Interviewer: What is the target?

Designer: A PqqD family protein from an Anaerolineae bacterium, possibly just one domain of it. The site combines a stretch of strand with neighbouring helices and loops, and the binder is a nanobody.

Interviewer: The target sequence is: MQATDTPRHSSQATHEMVGEEALVINLNSGSYYELNDTGARFWQLIDGQRTITDCARIIAADYEEVDIAEVEADLLELAAQFQAEGLIVI

The starting nanobody is: EVQLVESGGGLVQPGGSLRLSCAASGYPVSKMEVGWYRQAPGKGREFVAAIDWDGSIKYADSVKGRFTISRDNSKNTVYLQMNSLRAEDTAVYYCAAVIGKRFGLTYWGQGTQVTVSS

Predicted starting complex, target first:
């Protein structure tokens, strides 16, 4: 997973918003995952066109006193987990 | 793929002990916050204990002094040692693991039944 990657949701993943949080389901495995409000925000920004860096800039703009580089590192880790769970594809 | 498998539940008499295990696969427990939660019939799910990635530990007041959470990184497993069990400890116990502090992604186990009855 690279900062210049443009992930998109897997056709086998679905989600439902619960307030500002999200429940994501892998339809192949039946596994489900909970995302907090910031994780759900990232999930909704994934569109196959935004890079991970793009997402980090958008999310960092939503929070005071946030280092964009730290947000990008956190999003790279989260995206790697989404990919490993079959929820996104590059 | 992360999976959490709880084990060690069962039937025990008041004053007895059980040790619950949460075996993780697909991600190192040393990089997770792992917690135990429980749900008794007719009640909501309540926090029991957690161990953070840096080893910091928290307990619910109702179990403090009786329950001990621990982590074995070499077995990728978190334990809950439950001593001096009481009837009110009867519940389904769930393991939950959180990856990421800012962008929390939570995985849940399927639960293990603990029944404290004479």
């Amino acid at each position: 997973m690279q900062a210049t990657d443009t992930p998109r949701h897997s056709s086998q993943a679905t989600h439902e918003m619960v307030g500002e949080e999200a429940l994501v389901i892998n339809l192949n495995s039946g596994s489900y995952y909970e995302l907090n409000d910031t994780g759900a925000r990232f999930w909704q920004l994934i569109d196959g066109q935004r890079t991970i860096t793009d997402c980090a800039r958008i999310i960092a703009a939503d929070y005071e006193e946030v280092d964009i580089a730290e947000v990008e590192a956190d999003l790279l880790e989260l995206a790697a987990q989404f990919q490993a769970e079959g929820l996104i594809v590059i | 793929e992360v999976q959490l498998v709880e084990s060690g539940g069962g039937l025990v008499q008041p004053g007895g002990s059980l040790r619950l295990s949460c075996a993780a696969s697909g991600y190192p427990v040393s990089k997770m916050e792992v917690g135990w939660y429980r749900q008794a019939p007719g009640k909501g799910r309540e926090f029991v204990a957690a161990i953070d990635w840096d080893g910091s530990i928290k307990y619910a007041d109702s179990v403090k002094g009786r329950f001990t959470i621990s982590r074995d990184n070499s077995k990728n497993t978190v334990y809950l040692q439950m001593n001096s069990l009481r009837a009110e400890d009867t519940a389904v116990y769930y393991c939950a693991a959180v990856i990421g502090k800012r962008f929390g992604l939570t995985y849940w186990g399927q639960g293990t039944q603990v029944t404290v009855s004479s």

How do they meet?

Designer: Every structure and binding outcome here is a computer prediction, not a measurement. Numbering runs sequentially along each chain, with no antibody scheme. The nanobody's CDR3 loop makes most of the contacts, running beside the target's strand at E34 and reaching the helix that carries D74, L78 and Q81.

Interviewer: The first step swaps I99L in CDR3. What happens?

Designer: It is predicted to weaken binding. I99 rests against the target's Q81, and with leucine no reliable bound pose emerges. Only the branching of the side chain changes, and that contact doesn't explain the loss.

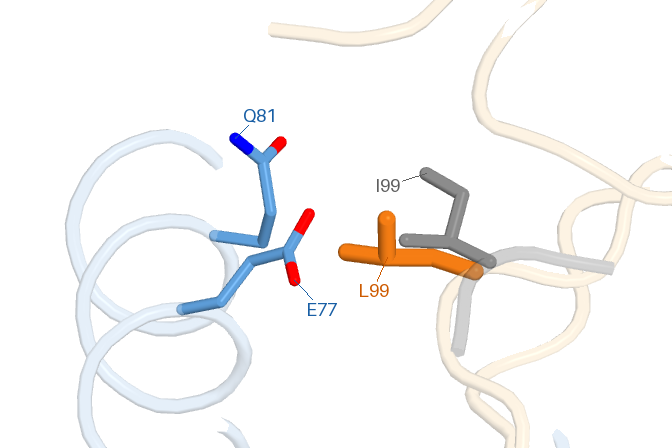
The I99L swap near target E77 and Q81, with the old side chain gray, the new one orange and target residues blue. Each close-up shows one of several predicted models, with close polar atoms joined by dashes; the description keeps to bonds found in a majority of the models.

Interviewer: What about I99V with Y107D, both in CDR3?

Designer: That is expected to be a much weaker binder, with no dependable pose. Y107 lies against the target's Y33 and E85, so aspartate removes a ring and may bring like charges together. Valine also shortens the side chain facing Q81, so either swap could matter.

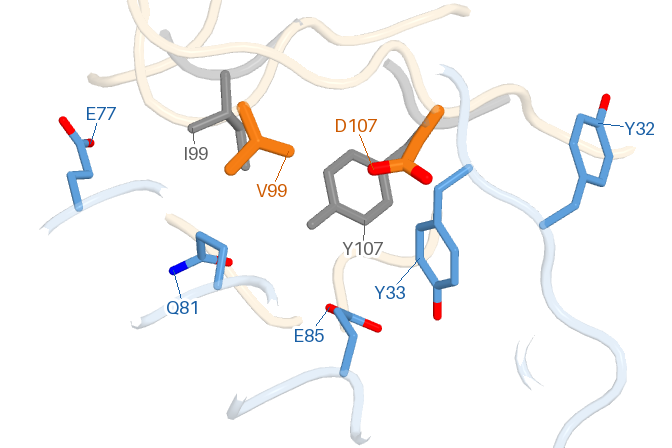
Y107D and I99V laid onto the earlier pose, near target Y33, Q81 and E85.

Interviewer: And R102W, further along that loop?

Designer: It is predicted to weaken binding sharply. R102 forms salt bridges with the target's E70 and D74, while its backbone hydrogen-bonds to N36 and T38. Tryptophan is bulky and uncharged, and losing those bridges probably explains why the complex becomes uncertain.

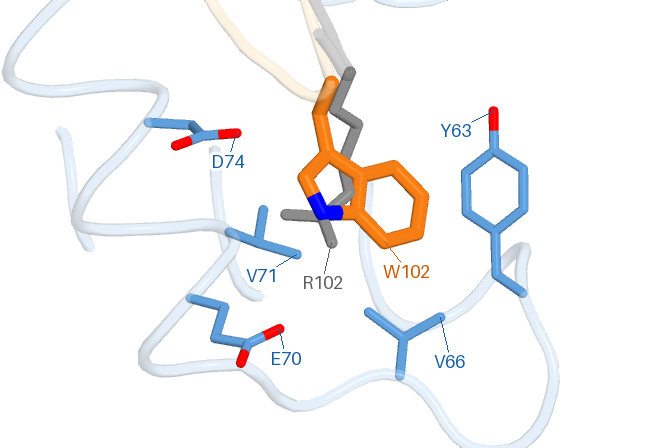
R102W near target E70, V71 and D74.

Interviewer: How does L105H, also in CDR3, fare?

Designer: It is expected to be a far weaker binder. L105 sits among the target's Y33, L35, L78 and F82, a hydrophobic patch. Histidine yields no convincing pose, plausibly because its polar ring is costly to bury there.

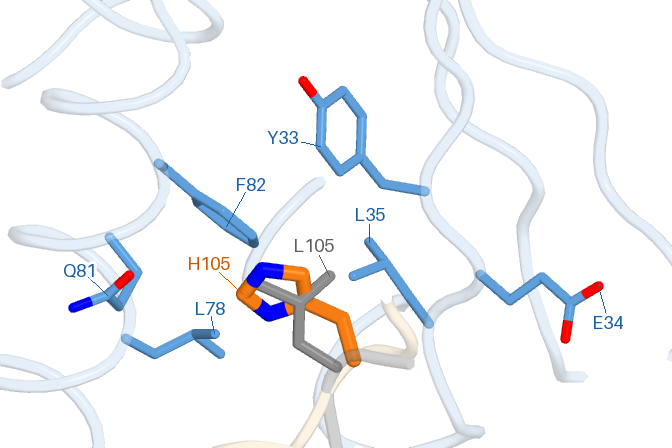
L105H among target Y33, L35, L78 and F82.

Interviewer: Suppose L105H comes with its neighbour G104P?

Designer: The pair is predicted to weaken binding greatly, and the pose is unresolved. G104 hydrogen-bonds through its backbone to the target's N36, and proline has no amide hydrogen to donate. But histidine alone already does comparable damage, so proline's effect can't be read.

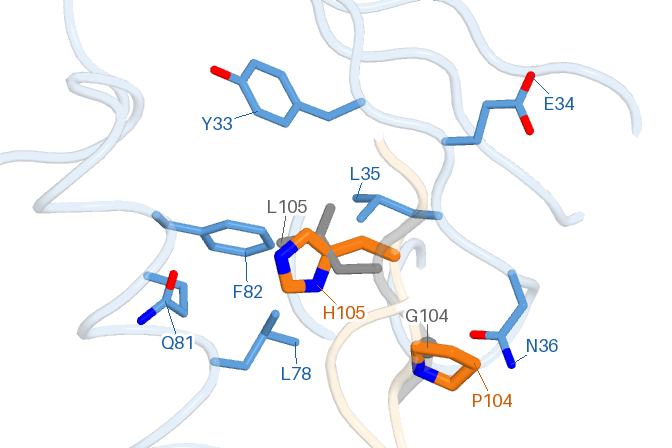
L105H and G104P near target L35, N36, L78 and F82.

Interviewer: What does R102K with L105T do?

Designer: It is expected to be a much weaker binder, without a trustworthy pose. Lysine keeps the charge that suits the target's E70 and D74 but lacks arginine's broad hydrogen-bonding head. Threonine is smaller and more polar than the leucine in the hydrophobic patch. Their effects can't be separated.

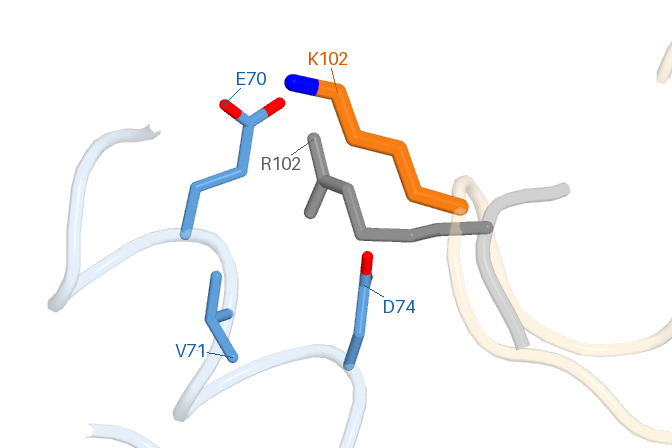
R102K near target E70, V71 and D74.

Interviewer: And I99L together with L105M?

Designer: This is predicted to strengthen binding, and both swaps enter the best design so far. L99 still touches the target's Q81, M105 keeps leucine's partners, and the nanobody's Y107 gains a hydrogen bond to Q81. Since I99L alone loses ground, methionine appears to make the difference, perhaps because its flexible, nonpolar chain fits the patch more closely.

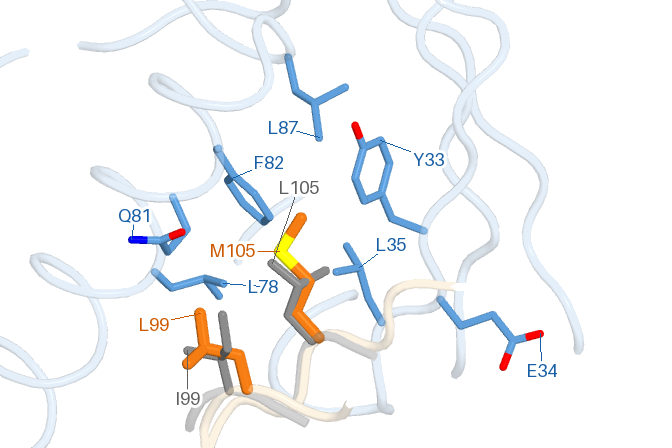
L105M and I99L, with target Y33, L35, L78, Q81 and F82.

Interviewer: From there, what about F103I with T106R in CDR3?

Designer: Together they are predicted to weaken binding severely, leaving no clear pose. F103 nestles among the target's T38, G39, I59, V71, D74, L75 and L78, and isoleucine may fit that pocket poorly. T106 pairs backbone to backbone with the target's E34, which arginine could also do in principle. This step can't apportion the loss.

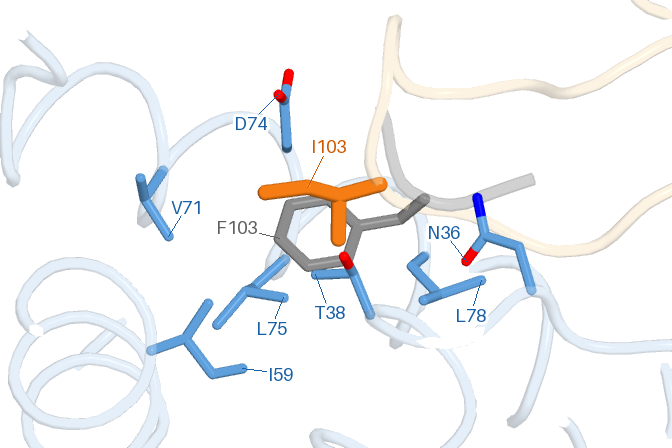
F103I among target T38, I59, V71, L75 and L78.

Interviewer: How does R102W do on this background?

Designer: Again it is expected to be a far weaker binder, with an uncertain pose. The changes at 99 and 105 apparently don't make up for losing the salt bridges to the target's E70 and D74.

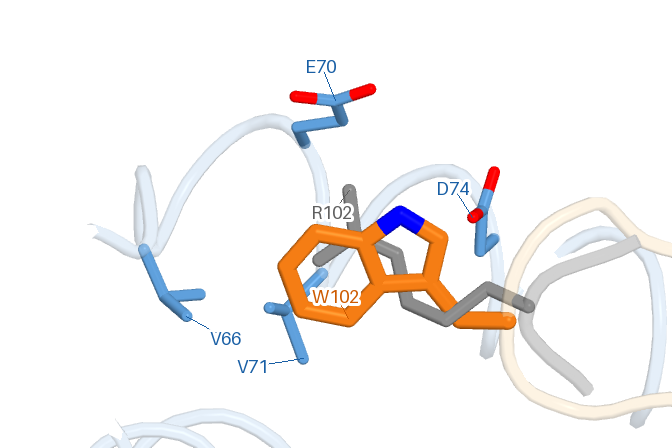
R102W beside target V66, E70 and D74.

Interviewer: And the CDR3 pair K101T and Y107G?

Designer: They are predicted to weaken binding greatly, and no firm pose remains. K101 only grazes the target's N36, whereas Y107 contacts Y33, Q81 and E85. Glycine removes that whole side chain and loosens the backbone, making it the likelier cause, though it isn't tested alone.

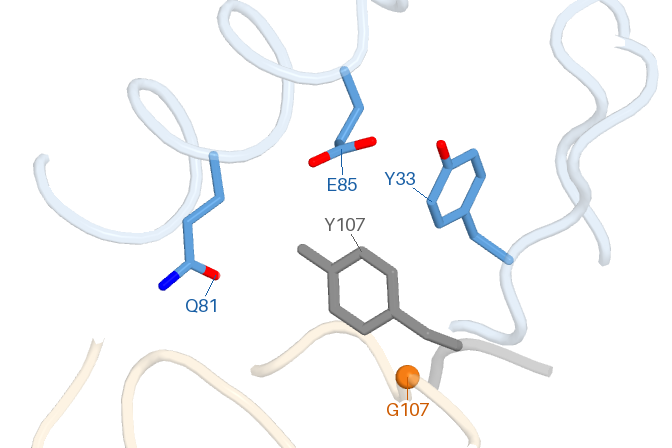
Y107G near target Y33, Q81 and E85.

Interviewer: What about S56E, over in CDR2?

Designer: It is expected to be a stronger binder, and the swap is carried forward. Neither serine nor glutamate makes lasting contact with the target, so the contacts don't explain the gain.

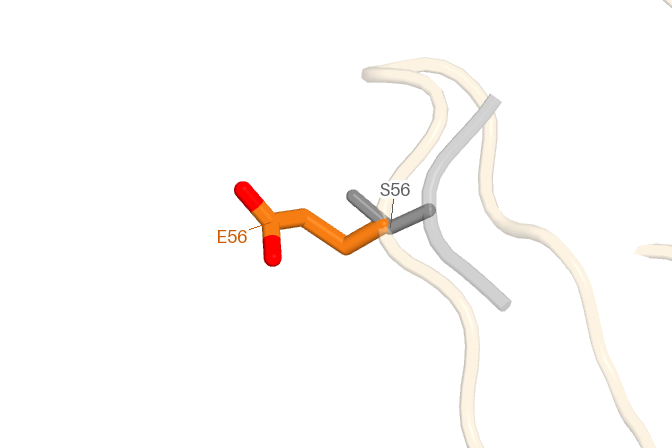
S56E, with no target residue close enough to draw.

Interviewer: What does F103I do by itself?

Designer: It is predicted to weaken binding sharply, with no reliable pose. So this swap is damaging without T106R. Isoleucine is hydrophobic, but its branched shape may be a poor substitute for a flat ring among the target's I59, V71 and L75.

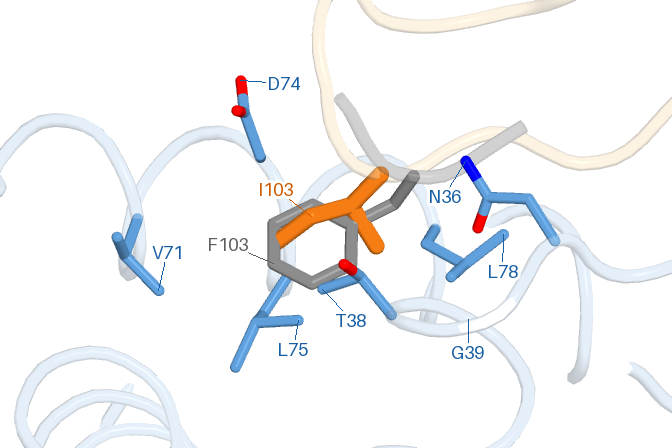
F103I near target T38, V71, L75 and L78.

Interviewer: And F103L?

Designer: That too is expected to be a much weaker binder, and its placement is unclear. Moving the branch point doesn't recover what phenylalanine provides, which suggests that hydrophobicity alone doesn't satisfy this pocket.

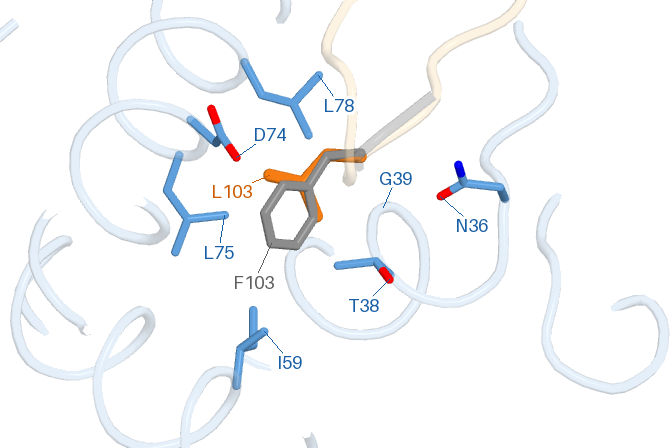
F103L near target T38, I59, L75 and L78.

Interviewer: What happens with G104S?

Designer: It is predicted to strengthen binding, and joins the best design so far. Serine keeps glycine's backbone bonds to the target's N36 and adds a side-chain hydrogen bond to it, a plausible contribution. Nearby, M105 gains contact with the target's Q81, while F103 loses contact with G39 and L78.

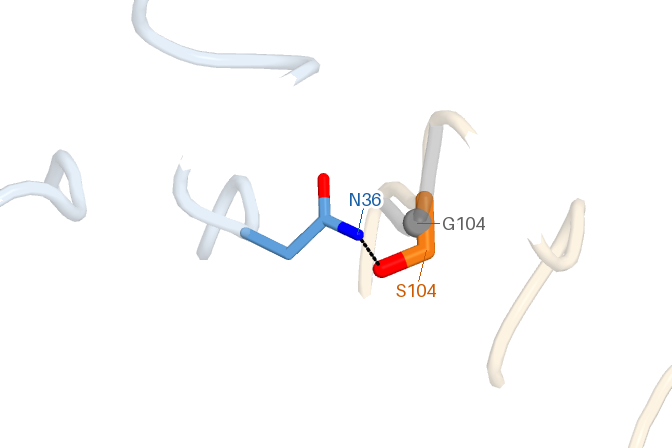
G104S beside target N36.

Interviewer: Then S104R?

Designer: It is predicted to leave binding about the same, so serine stays. Arginine preserves the backbone bonds and leans on the target's N36 in place of serine's hydrogen bond. M105 loses its contact with Q81.

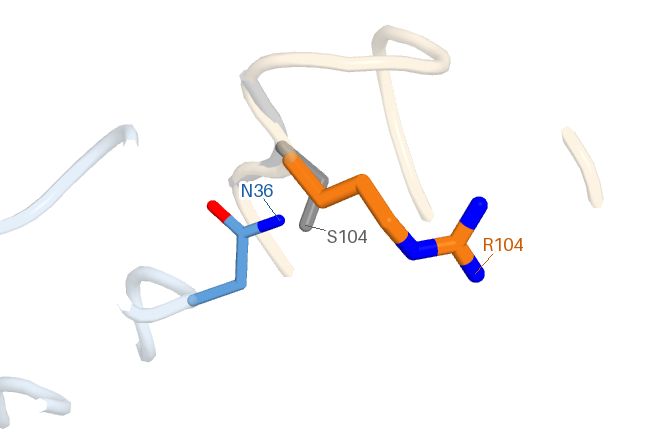
S104R beside target N36.

Interviewer: And the opposite charge, S104E?

Designer: It is expected to be a comparable binder, and serine again stays. Glutamate also keeps the backbone bonds and rests on the target's N36. F103 regains G39, and M105 loses Q81. Charge seems to matter little here, and serine's hydrogen bond looks replaceable by packing.

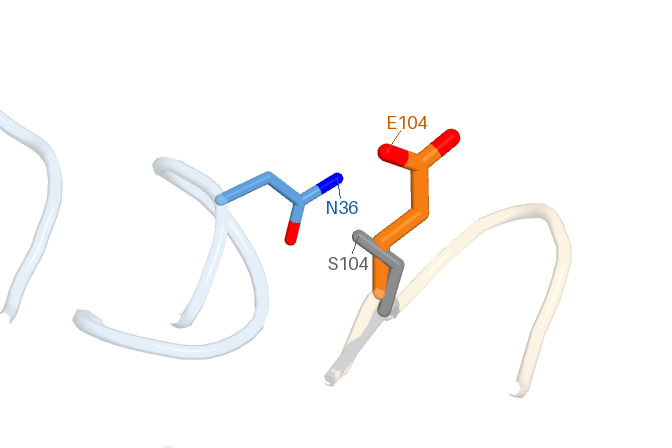
S104E beside target N36.

Interviewer: What about L99Q with Y107F?

Designer: The pair is predicted to strengthen binding, and both swaps are kept. Q99 still lies against the target's Q81, and its amide adds a hydrogen bond. F107 gives up tyrosine's bond to Q81 but packs against it, along with Y33 and E85. S104 also gains packing on N36, while hydrogen bonds disappear from the nanobody's Y27 to target E77 and from its W108 to target E34. The job of bonding to Q81 seems to pass from 107 to 99, but neither swap can claim the gain alone.

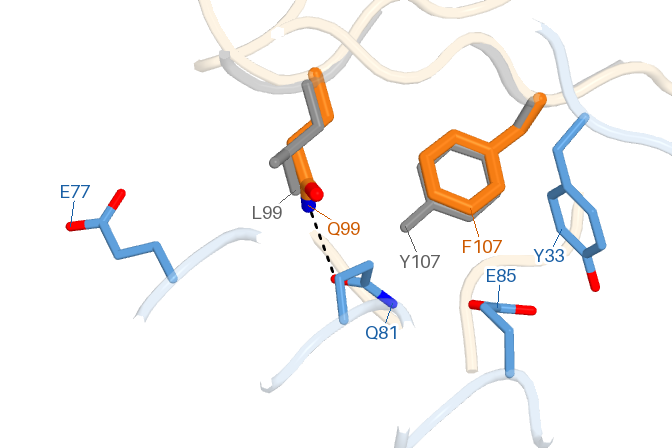
Y107F and L99Q near target Y33, E77, Q81 and E85.

Interviewer: How do R102Y and F103D fare together?

Designer: They are predicted to weaken binding greatly. Y102 touches the target's D74, but the salt bridges and the backbone bond to T38 are gone. D103 loses the hydrophobic contacts with I59, V71 and L75 and puts a negative charge near D74. Both plausibly hurt. Elsewhere, W108 regains its bond to the target's E34, and M105 loses Q81.

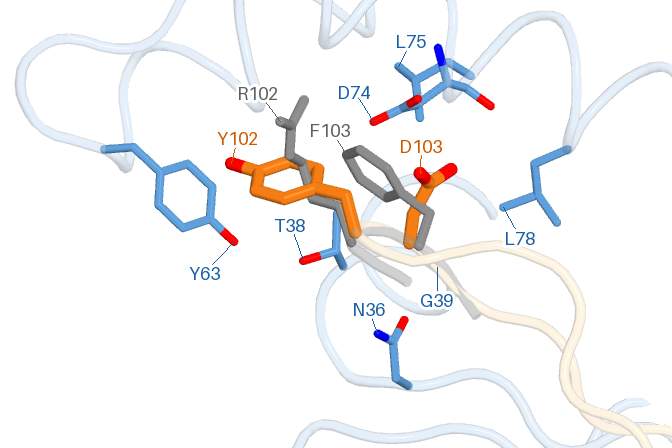
F103D and R102Y near target T38, D74, L75 and L78.

Interviewer: And P28T in CDR1 with F103A?

Designer: That is expected to be a weaker binder, so neither swap is kept. Position 28 has no stable target contact either way. A103 reaches only the target's T38, making the vacated pocket the likelier cause. Q99's bond to Q81 and S104's packing on N36 also go, though W108's bond to E34 returns. The contacts don't explain why this drop is smaller than with isoleucine or leucine at 103.

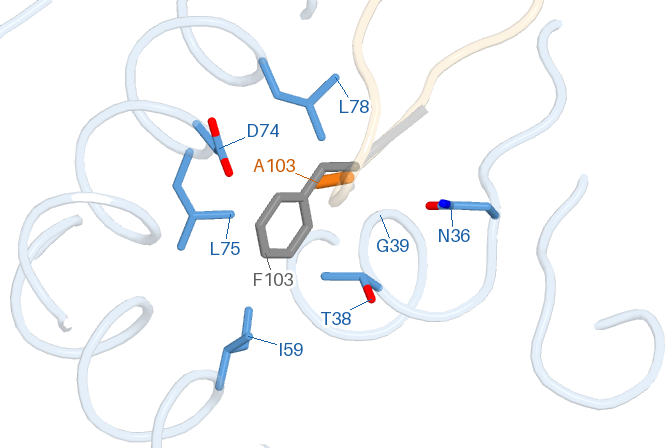
F103A near target T38, I59, L75 and L78.

Interviewer: Which design is best overall?

Designer: The one carrying S56E, I99Q, G104S, L105M and Y107F. It is expected to be a far stronger binder than the start, with a confidently modelled interface. Its sequence is: EVQLVESGGGLVQPGGSLRLSCAASGYPVSKMEVGWYRQAPGKGREFVAAIDWDGEIKYADSVKGRFTISRDNSKNTVYLQMNSLRAEDTAVYYCAAVQGKRFSMTFWGQGTQVTVSS

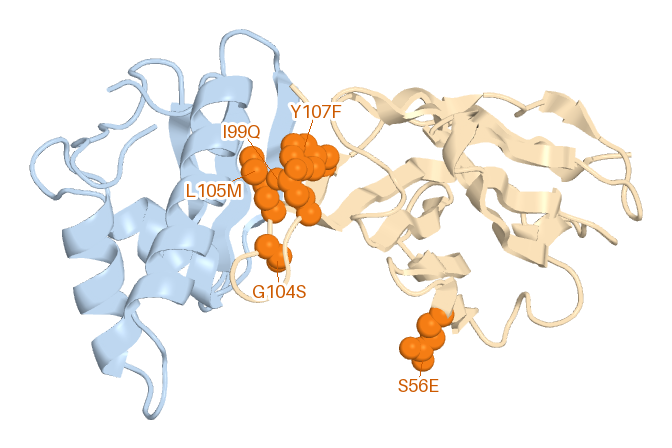
The final complex, with the target pale blue, the binder pale orange and side chains that differ from the start as orange spheres.

Interviewer: So what does this target want from a binder?

Designer: The predictions favor a CDR3 anchored by arginine at 102, pairing with the target's E70 and D74, and phenylalanine at 103, in the pocket by I59, V71 and L75. At 105 they favor a flexible hydrophobic side chain, methionine, against the target's Y33, L35, L78 and F82.

The backbone at 104 and 106 should stay bonded to the target's N36 and E34, with serine, arginine and glutamate doing similarly at 104. Glutamine at 99 and phenylalanine at 107 are favored as a pair around the target's Q81. Glutamate at 56 is favored too, for no evident reason.

The predictions argue against removing the positive charge at 102, replacing the ring at 103 even with another hydrophobic group, or burying a polar residue at 105. Losing the ring at 107 also looks risky, though that evidence comes only from paired swaps.